The site on ATP synthase subunit delta from Crocinitomicaceae mixes greasy and charged chemistry. Aliphatic and aromatic side chains lie on its helices and loops, interspersed with several carboxylates and a lysine. A binder has to cover the nonpolar surface without leaving those charges stranded from water or a partner. The candidate here is a 63-residue minibinder that meets the site with two helices. Every structure and outcome below is a computed prediction, with no experimental test behind it.

Target sequence: MKGTLVASRYATSLLELALENNLLDKVNEDMVELSAVCAESKDFADLLSNPIVHESKKIDIFKALFSDNMQTLSISFLELITKHSREGILPAIAASYTELYKKHNNIVDVVLTSAIELDAATKEKIISKIKTITTGKIELVEKIDPSIIGGFIINIEDKQIDSSVASKFSNLKNILLN

Starting binder: QASSSRRSIREKAREFFKLLREALRESGLDSSEALEELLDLLVRAKSFEDFKELVKEYLRENQ

A model of the two together, with the target as the first chain:
């Protein structure tokens, strides 16, 4: 909740530094990878929040694990947030950077949710319709959720197109009860 | 740009910390003290293979 504002401020600073150094794309790659490490390794995530592990040790660990495969700017940023005692919100900072990066590059995330896996022809029709309502570069993520019963839900950034059977039933129910 | 290497980075971190967790269990020491010693090995390691060898020696010495 409130950690999102702090994370956004750090992410904005990183974006500005990456812009100045022509490293926007490479730093985004580093932030995506870092977020994946935090999500895939509970032990690493627990290390970030462990108050017994001194900040200098956390910094040394970041360098040992990541310096071969991350930009120097990204490693220096990890040092900075750790010295400011913000390493615990690193996943939020990385997510915020990627959001800012996508806005900067006009990248539009689309999440397609269906009750069952859609065939390729149906997906192509849906993608074609999405292209008529957005001008950005589309990045598609597919989800299966049987609870929608049938149809599909399309999330485009903050907006939603809900053509699910579950939603149509719920809407009718709301109309009848009001 | 870092296609297979990026998956390797995720796998590298997972393997490092999986090995660290297993070593913590096998050591029988106070988890706080053993954690510090194993993290020191991680920091000193020149590679993941070197880390594996350092952990093996650590476990032998603490049996």

At the outset, the binder's first helix lies against the target's Val37, Phe44 and Leu65, and its arginines pair with acidic target residues. The second helix covers the target's Val53 and Ile61 and offers carboxylates to Lys57. Each step makes one or more substitutions in the incumbent, the best design so far, and is compared with it.

The first step puts aspartate in place of Ser32, a second-helix residue that only grazes the target's Ile52. The design ranks better and becomes the incumbent. Asp32 rests against Ile52, so slightly longer reach may help, although a carboxylate is no natural partner for isoleucine and the contact may not be the whole reason.

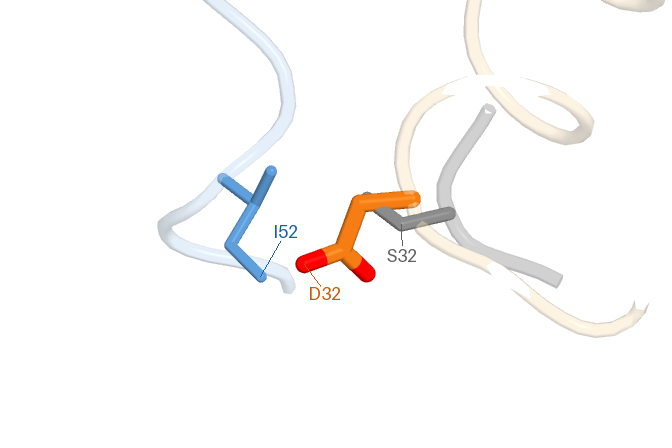
Aspartate in place of Ser32 beside the target's Ile52, with the old side chain gray, the new one orange and target residues blue. Dashes in these pictures mark polar contacts in a single prediction; the text goes by what most predictions agree on, which may be fewer bonds.

Next comes tyrosine in place of Leu35, also on the second helix, where the leucine brushes the target's Asn50 and Val53. This ranks better, and Tyr35 is carried forward. The ring lightly touches those residues and the target's Leu47, while the binder's Asp32 comes off Ile52 and its Leu42 off Ile61. A broad ring with a polar tip plausibly suits this partly polar patch, but such light contacts explain little.

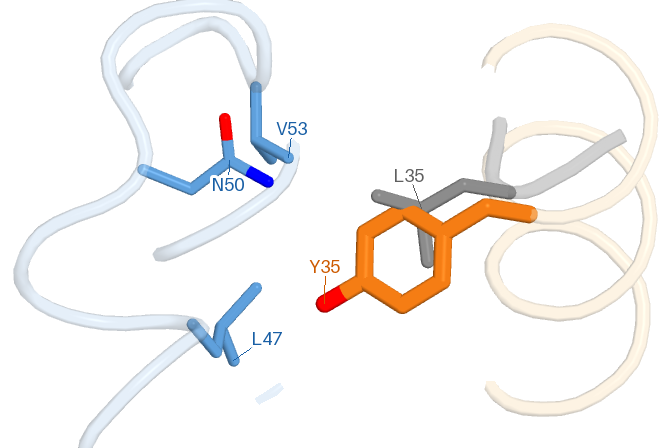
Tyrosine in place of Leu35, with the target's Leu47, Asn50 and Val53.

Valine in place of Tyr35 then changes the side chain that skims the target's Leu47, Asn50 and Val53. The result ranks far worse, and tyrosine stays. No reliable binding pose emerges, so there are no new contacts to read. Valine may be too short for the patch, and its branching next to the backbone is less favorable in a helix.

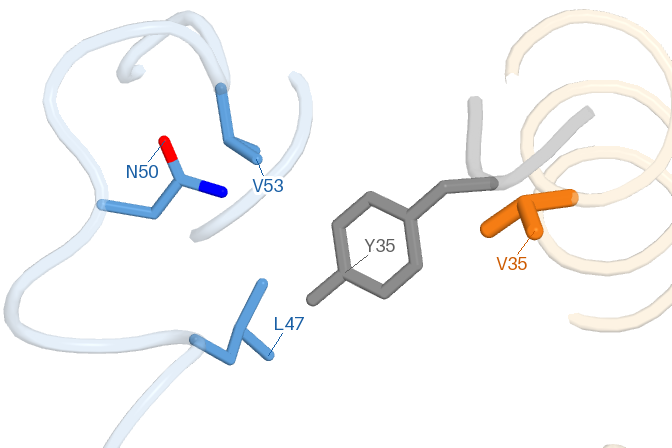
Valine in place of Tyr35, with the target's Leu47, Asn50 and Val53.

On the first helix, a step tries tryptophan in place of Arg10, which lies along the target's Glu33, Ala36 and Val37 and forms a salt bridge with its Glu40. It ranks worse and is dropped. Tryptophan keeps only the contacts with Ala36 and Val37. Elsewhere, the binder's Asp32 regains Ile52 and its Phe17 loses Leu65. Arginine probably fits better because it offers both a nonpolar stem and a positive tip for the flanking acids.

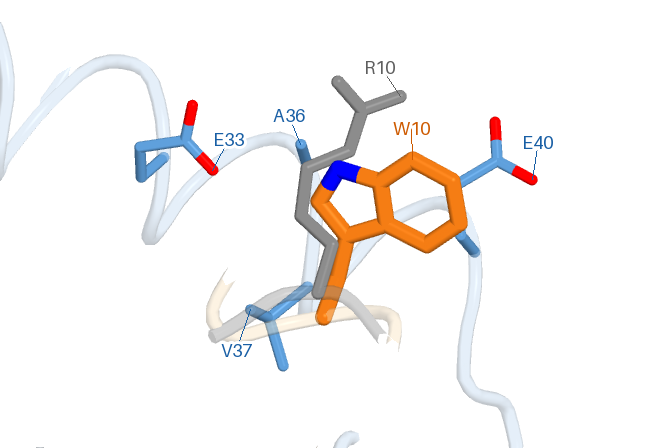
Tryptophan in place of Arg10, with the target's Glu33, Ala36, Val37 and Glu40.

Arginine in place of Lys12 alters a first-helix residue that leans on the target's Leu65 and hydrogen-bonds to its backbone. The ranking is about the same, so lysine remains. Arginine keeps both interactions and also bonds to the backbone of the target's Ala64. Either long, positive side chain seems able to serve these carbonyls.

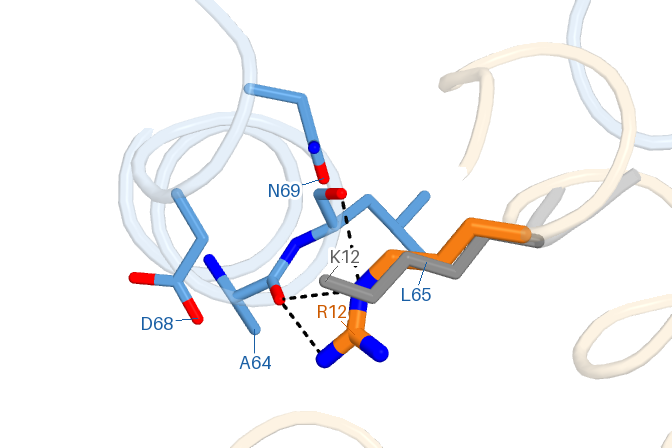
Arginine in place of Lys12, with the target's Ala64, Leu65, Asp68 and Asn69.

The next step combines valine in place of Ala13 with leucine in place of Glu36. The alanine, on the first helix, hardly reaches the target's Val37, and the glutamate, on the second, forms a salt bridge with the target's Lys57. Together they rank better, and both enter the incumbent. Val13 sits against the target's Val37 and Phe66, while Leu36 covers Ile52, Val53 and Lys57. The binder's Asp32 returns to Ile52 and its Phe17 leaves Leu65. Added nonpolar contact likely outweighs the lost ion pair, though this step cannot divide the credit between the substitutions.

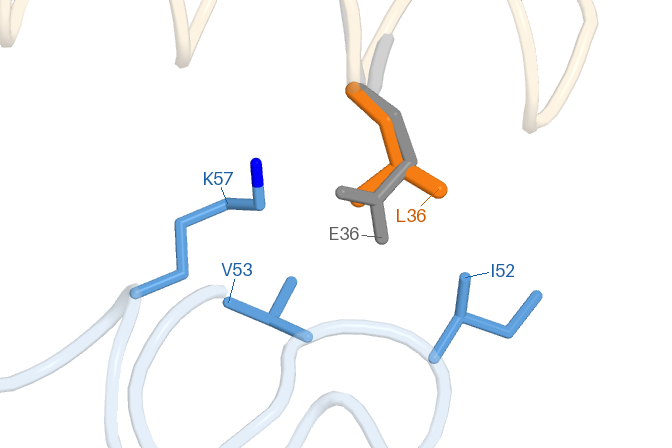
Leucine in place of Glu36, with the target's Ile52, Val53 and Lys57.

Lysine in place of Arg25 affects a first-helix position with no lasting target contact. The design ranks about level, and the incumbent stands. Lysine also stays clear of the target and keeps the charge, which probably leaves the interface undisturbed.

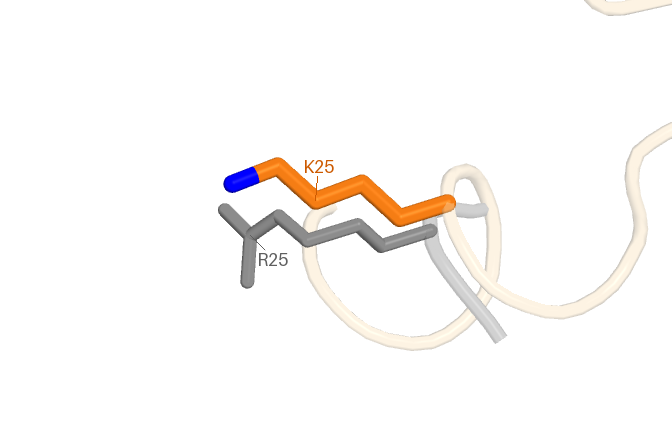
Lysine in place of Arg25, with no target residue near enough to draw.

On the second helix, isoleucine in place of Val43 enlarges a side chain that rests on the target's Asp60 and Ile61. The ranking hardly moves, and valine is kept. Isoleucine meets the same residues, so its extra carbon appears to fit without adding anything useful.

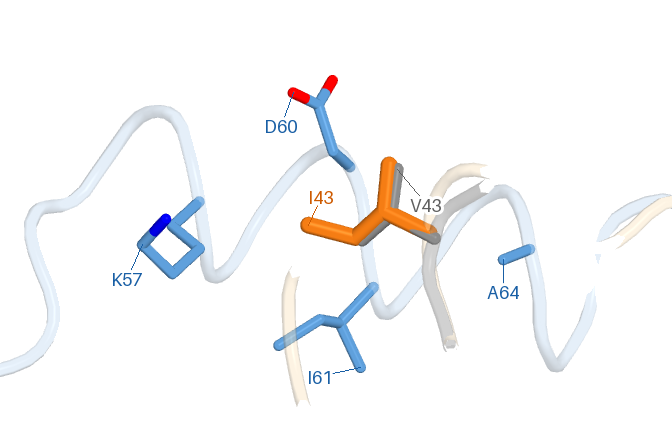
Isoleucine in place of Val43, with the target's Lys57, Asp60, Ile61 and Ala64.

Another step puts isoleucine in place of Tyr35, whose ring lies lightly over the target's Leu47, Asn50 and Val53. This design ranks far worse and is discarded. Isoleucine settles on Leu47 alone, and the binder's Leu36 loses the target's Val53 and Lys57. On the first helix, Lys12 moves from the target's Ala64 backbone toward Asp68 and Asn69, and Arg14 pairs with Glu40. Taken with leucine and valine, this suggests that the position favors a broad ring over an aliphatic chain, perhaps because it helps seat the second helix.

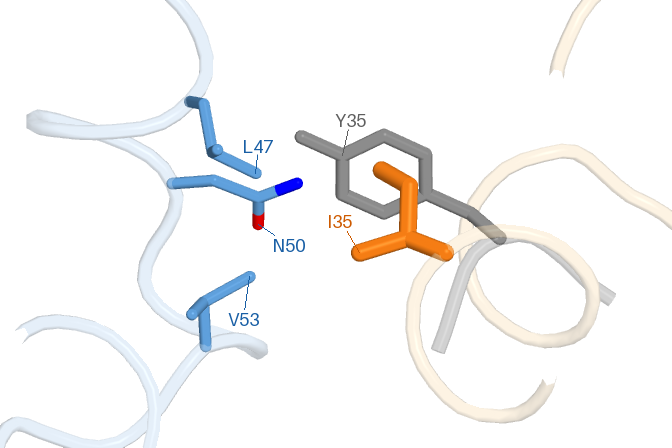
Isoleucine in place of Tyr35, with the target's Leu47, Asn50 and Val53.

Arginine in place of Lys12 comes up again, in an incumbent whose lysine touches the target's Leu65 and bonds to the backbone of both Ala64 and Leu65. The two designs rank about equally, and lysine stays. Arginine reproduces those contacts, so the residues look interchangeable here.

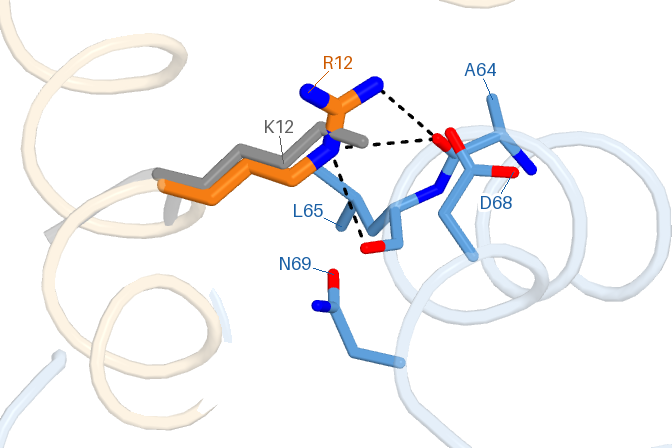
Arginine in place of Lys12, shown with the target's Ala64, Leu65, Asp68 and Asn69.

Asparagine in place of Phe16 removes a first-helix ring that lies on the target's Leu65. The ranking is essentially unchanged, and the substitution is not adopted. Asparagine still touches Leu65, while the binder's Lys12 trades its backbone bonds for a salt bridge with the target's Asp68 and a hydrogen bond to Asn69. The ring may be dispensable, or that shift may make up for its loss.

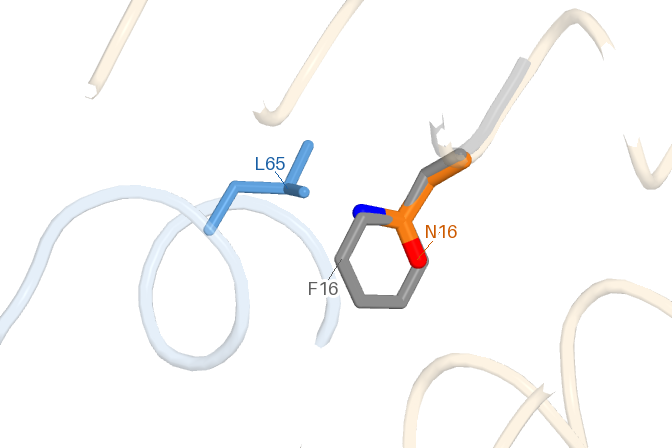
Asparagine in place of Phe16, with the target's Leu65.

A paired step puts leucine in place of Ile9 and arginine in place of Lys12. The first-helix isoleucine contacts the target's Val37, Phe66, Asn69 and Met70, and the lysine holds the backbone of Ala64 and Leu65. The pair ranks about even with the incumbent, and neither is kept. Leucine retains Phe66 and Asn69 but exchanges Val37 and Met70 for Glu33, while arginine does what lysine did. This patch seems to accept either aliphatic shape.

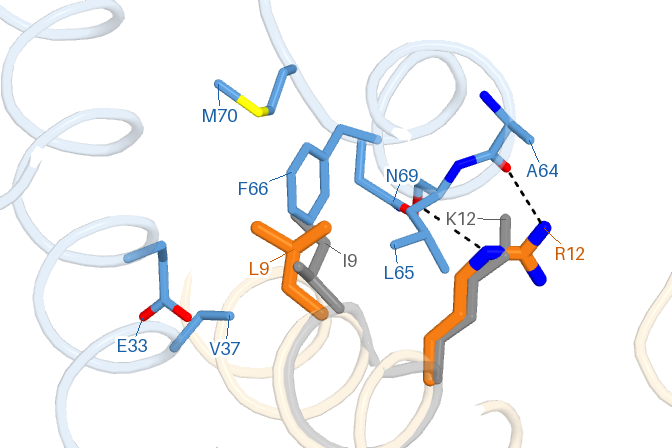
Leucine in place of Ile9 and arginine in place of Lys12, with the target's Glu33, Val37, Ala64, Leu65, Phe66, Asn69 and Met70.

Asparagine in place of Gln1, at the binder's loop-like tip, comes together with arginine in place of Lys18 on the first helix. Neither original residue has a persistent target contact. The design ranks worse, and both are left behind. The new residues also stay off the target, and the binder's Phe17 gains a contact with Leu47. These contacts do not explain the decline, and neither substitution can be singled out.

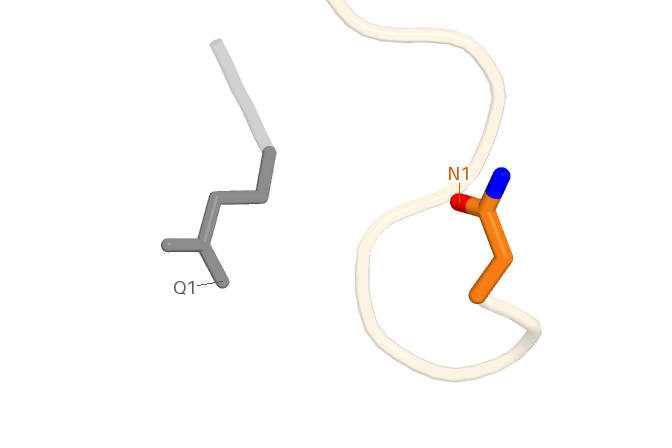
Asparagine in place of Gln1, with the old binder laid onto the new pose and no target residue near enough to draw.

Tyrosine in place of Arg7 changes another first-helix residue without a stable target contact. It ranks worse, so arginine remains. Tyr7 makes a backbone hydrogen bond to the target's Asn69, and the binder's Phe17 and Leu42 pick up Leu47 and Ala64 respectively. However, its Ile9 loses the target's Met70 and its Lys12 loses the Ala64 bond. The binder may be shifting into a less favorable seat, though the cause is unclear.

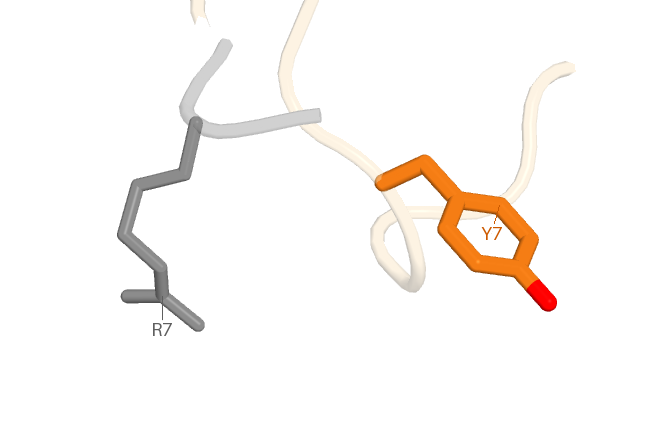
Tyrosine in place of Arg7, with the old binder laid onto the new pose and no target residue near enough to draw.

On the second helix, leucine in place of Asp40 replaces the salt-bridge partner of the target's Lys57. The design ranks far worse and is set aside. Leucine finds no consistent contact, and the binder's Leu36 also loses Lys57. Its Lys12 gives up the Ala64 bond and its side-chain contact with Leu65, bonding to the target's Asn69 instead. With Glu36 already gone, Asp40 is the remaining carboxylate paired with Lys57, which likely makes it costly to remove.

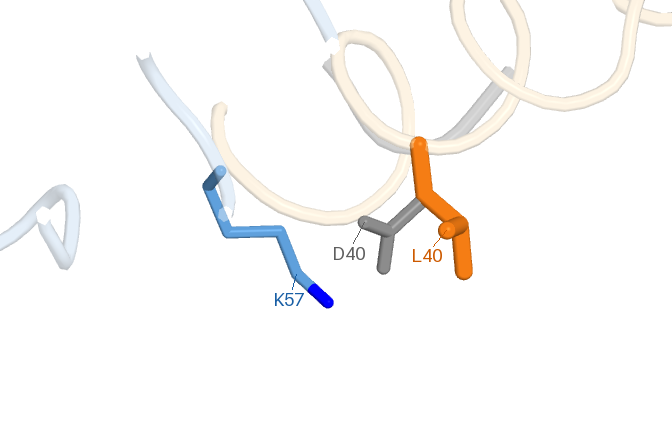
Leucine in place of Asp40, with the target's Lys57.

Leucine in place of Arg14 concerns a first-helix residue that pairs with the target's Glu40 in the starting design but has no regular contact in the incumbent. The ranking stays about where it is, and arginine is retained. Leucine touches the target's Ser41, a small polar residue that probably offers little hydrophobic reward.

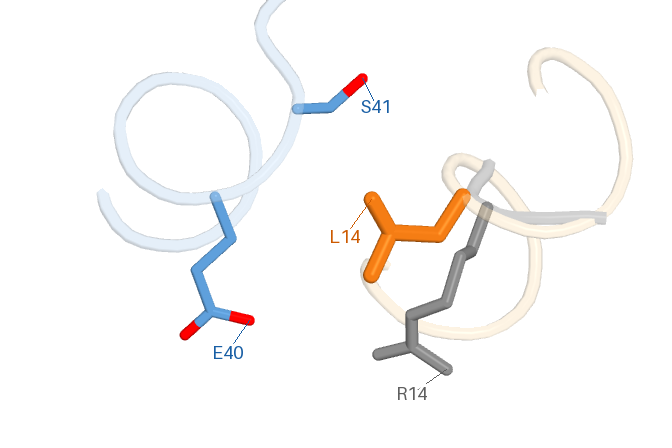
Leucine in place of Arg14, with the target's Glu40 and Ser41.

Serine in place of Val13 changes the side chain lodged against the target's Val37 and Phe66. It ranks far worse, and valine stays. Serine keeps Val37 but misses Phe66, and the binder's Lys12 and Leu36 lose the Ala64 bond and Val53 respectively. New contacts from its Arg14 to the target's Glu40, and from its Leu42 to Ile61 and Ala64, evidently do not compensate. A small hydroxyl side chain probably underfills this spot and is poorly solvated there.

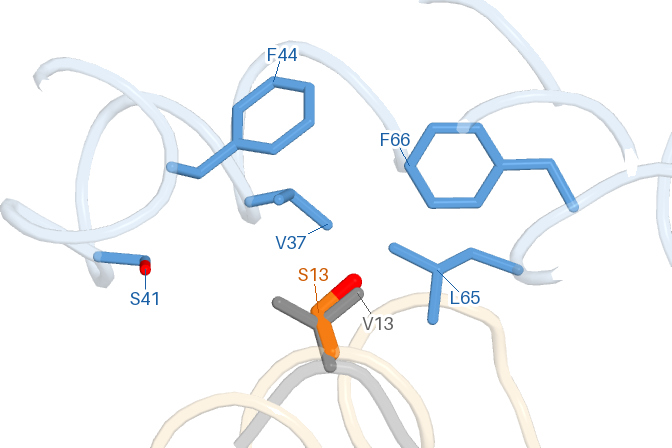
Serine in place of Val13, with the target's Val37, Ser41, Phe44, Leu65 and Phe66.

The best design overall carries valine in place of Ala13, aspartate in place of Ser32, tyrosine in place of Leu35 and leucine in place of Glu36. It ranks far better than the start, and its interface is predicted with confidence.

Final binder: QASSSRRSIREKVREFFKLLREALRESGLDSDEAYLELLDLLVRAKSFEDFKELVKEYLRENQ

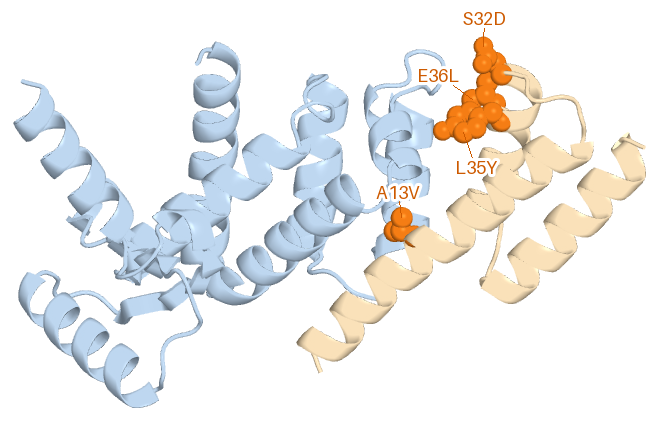
The whole final complex, with the target pale blue, the binder pale orange and the side chains that differ from the start as orange spheres.

On the binder's first helix, the predictions favor a compact nonpolar residue at position 13, against the target's Val37 and Phe66, and arginine at 10, beside Glu33 and Glu40. Position 9 accepts isoleucine or leucine, and position 12 accepts lysine or arginine for the backbone around the target's Leu65. Positions 14, 16 and 25 tolerate the substitutions tried. The binder's Phe17 and Arg21 meet the target's Asp43 but are never varied.

On the second helix, the predictions favor tyrosine at 35 despite its light contacts, aspartate at 32, and a carboxylate at 40 for the target's Lys57. Leucine at 36 covers the target's Ile52 and Val53, though its support comes only in combination with Val13. The binder's Leu39 and Leu42, both unvaried, and valine or isoleucine at 43 complete the nonpolar face. The predictions count most heavily against valine or isoleucine at 35, serine at 13 and leucine at 40, and also against tryptophan at 10 and tyrosine at 7.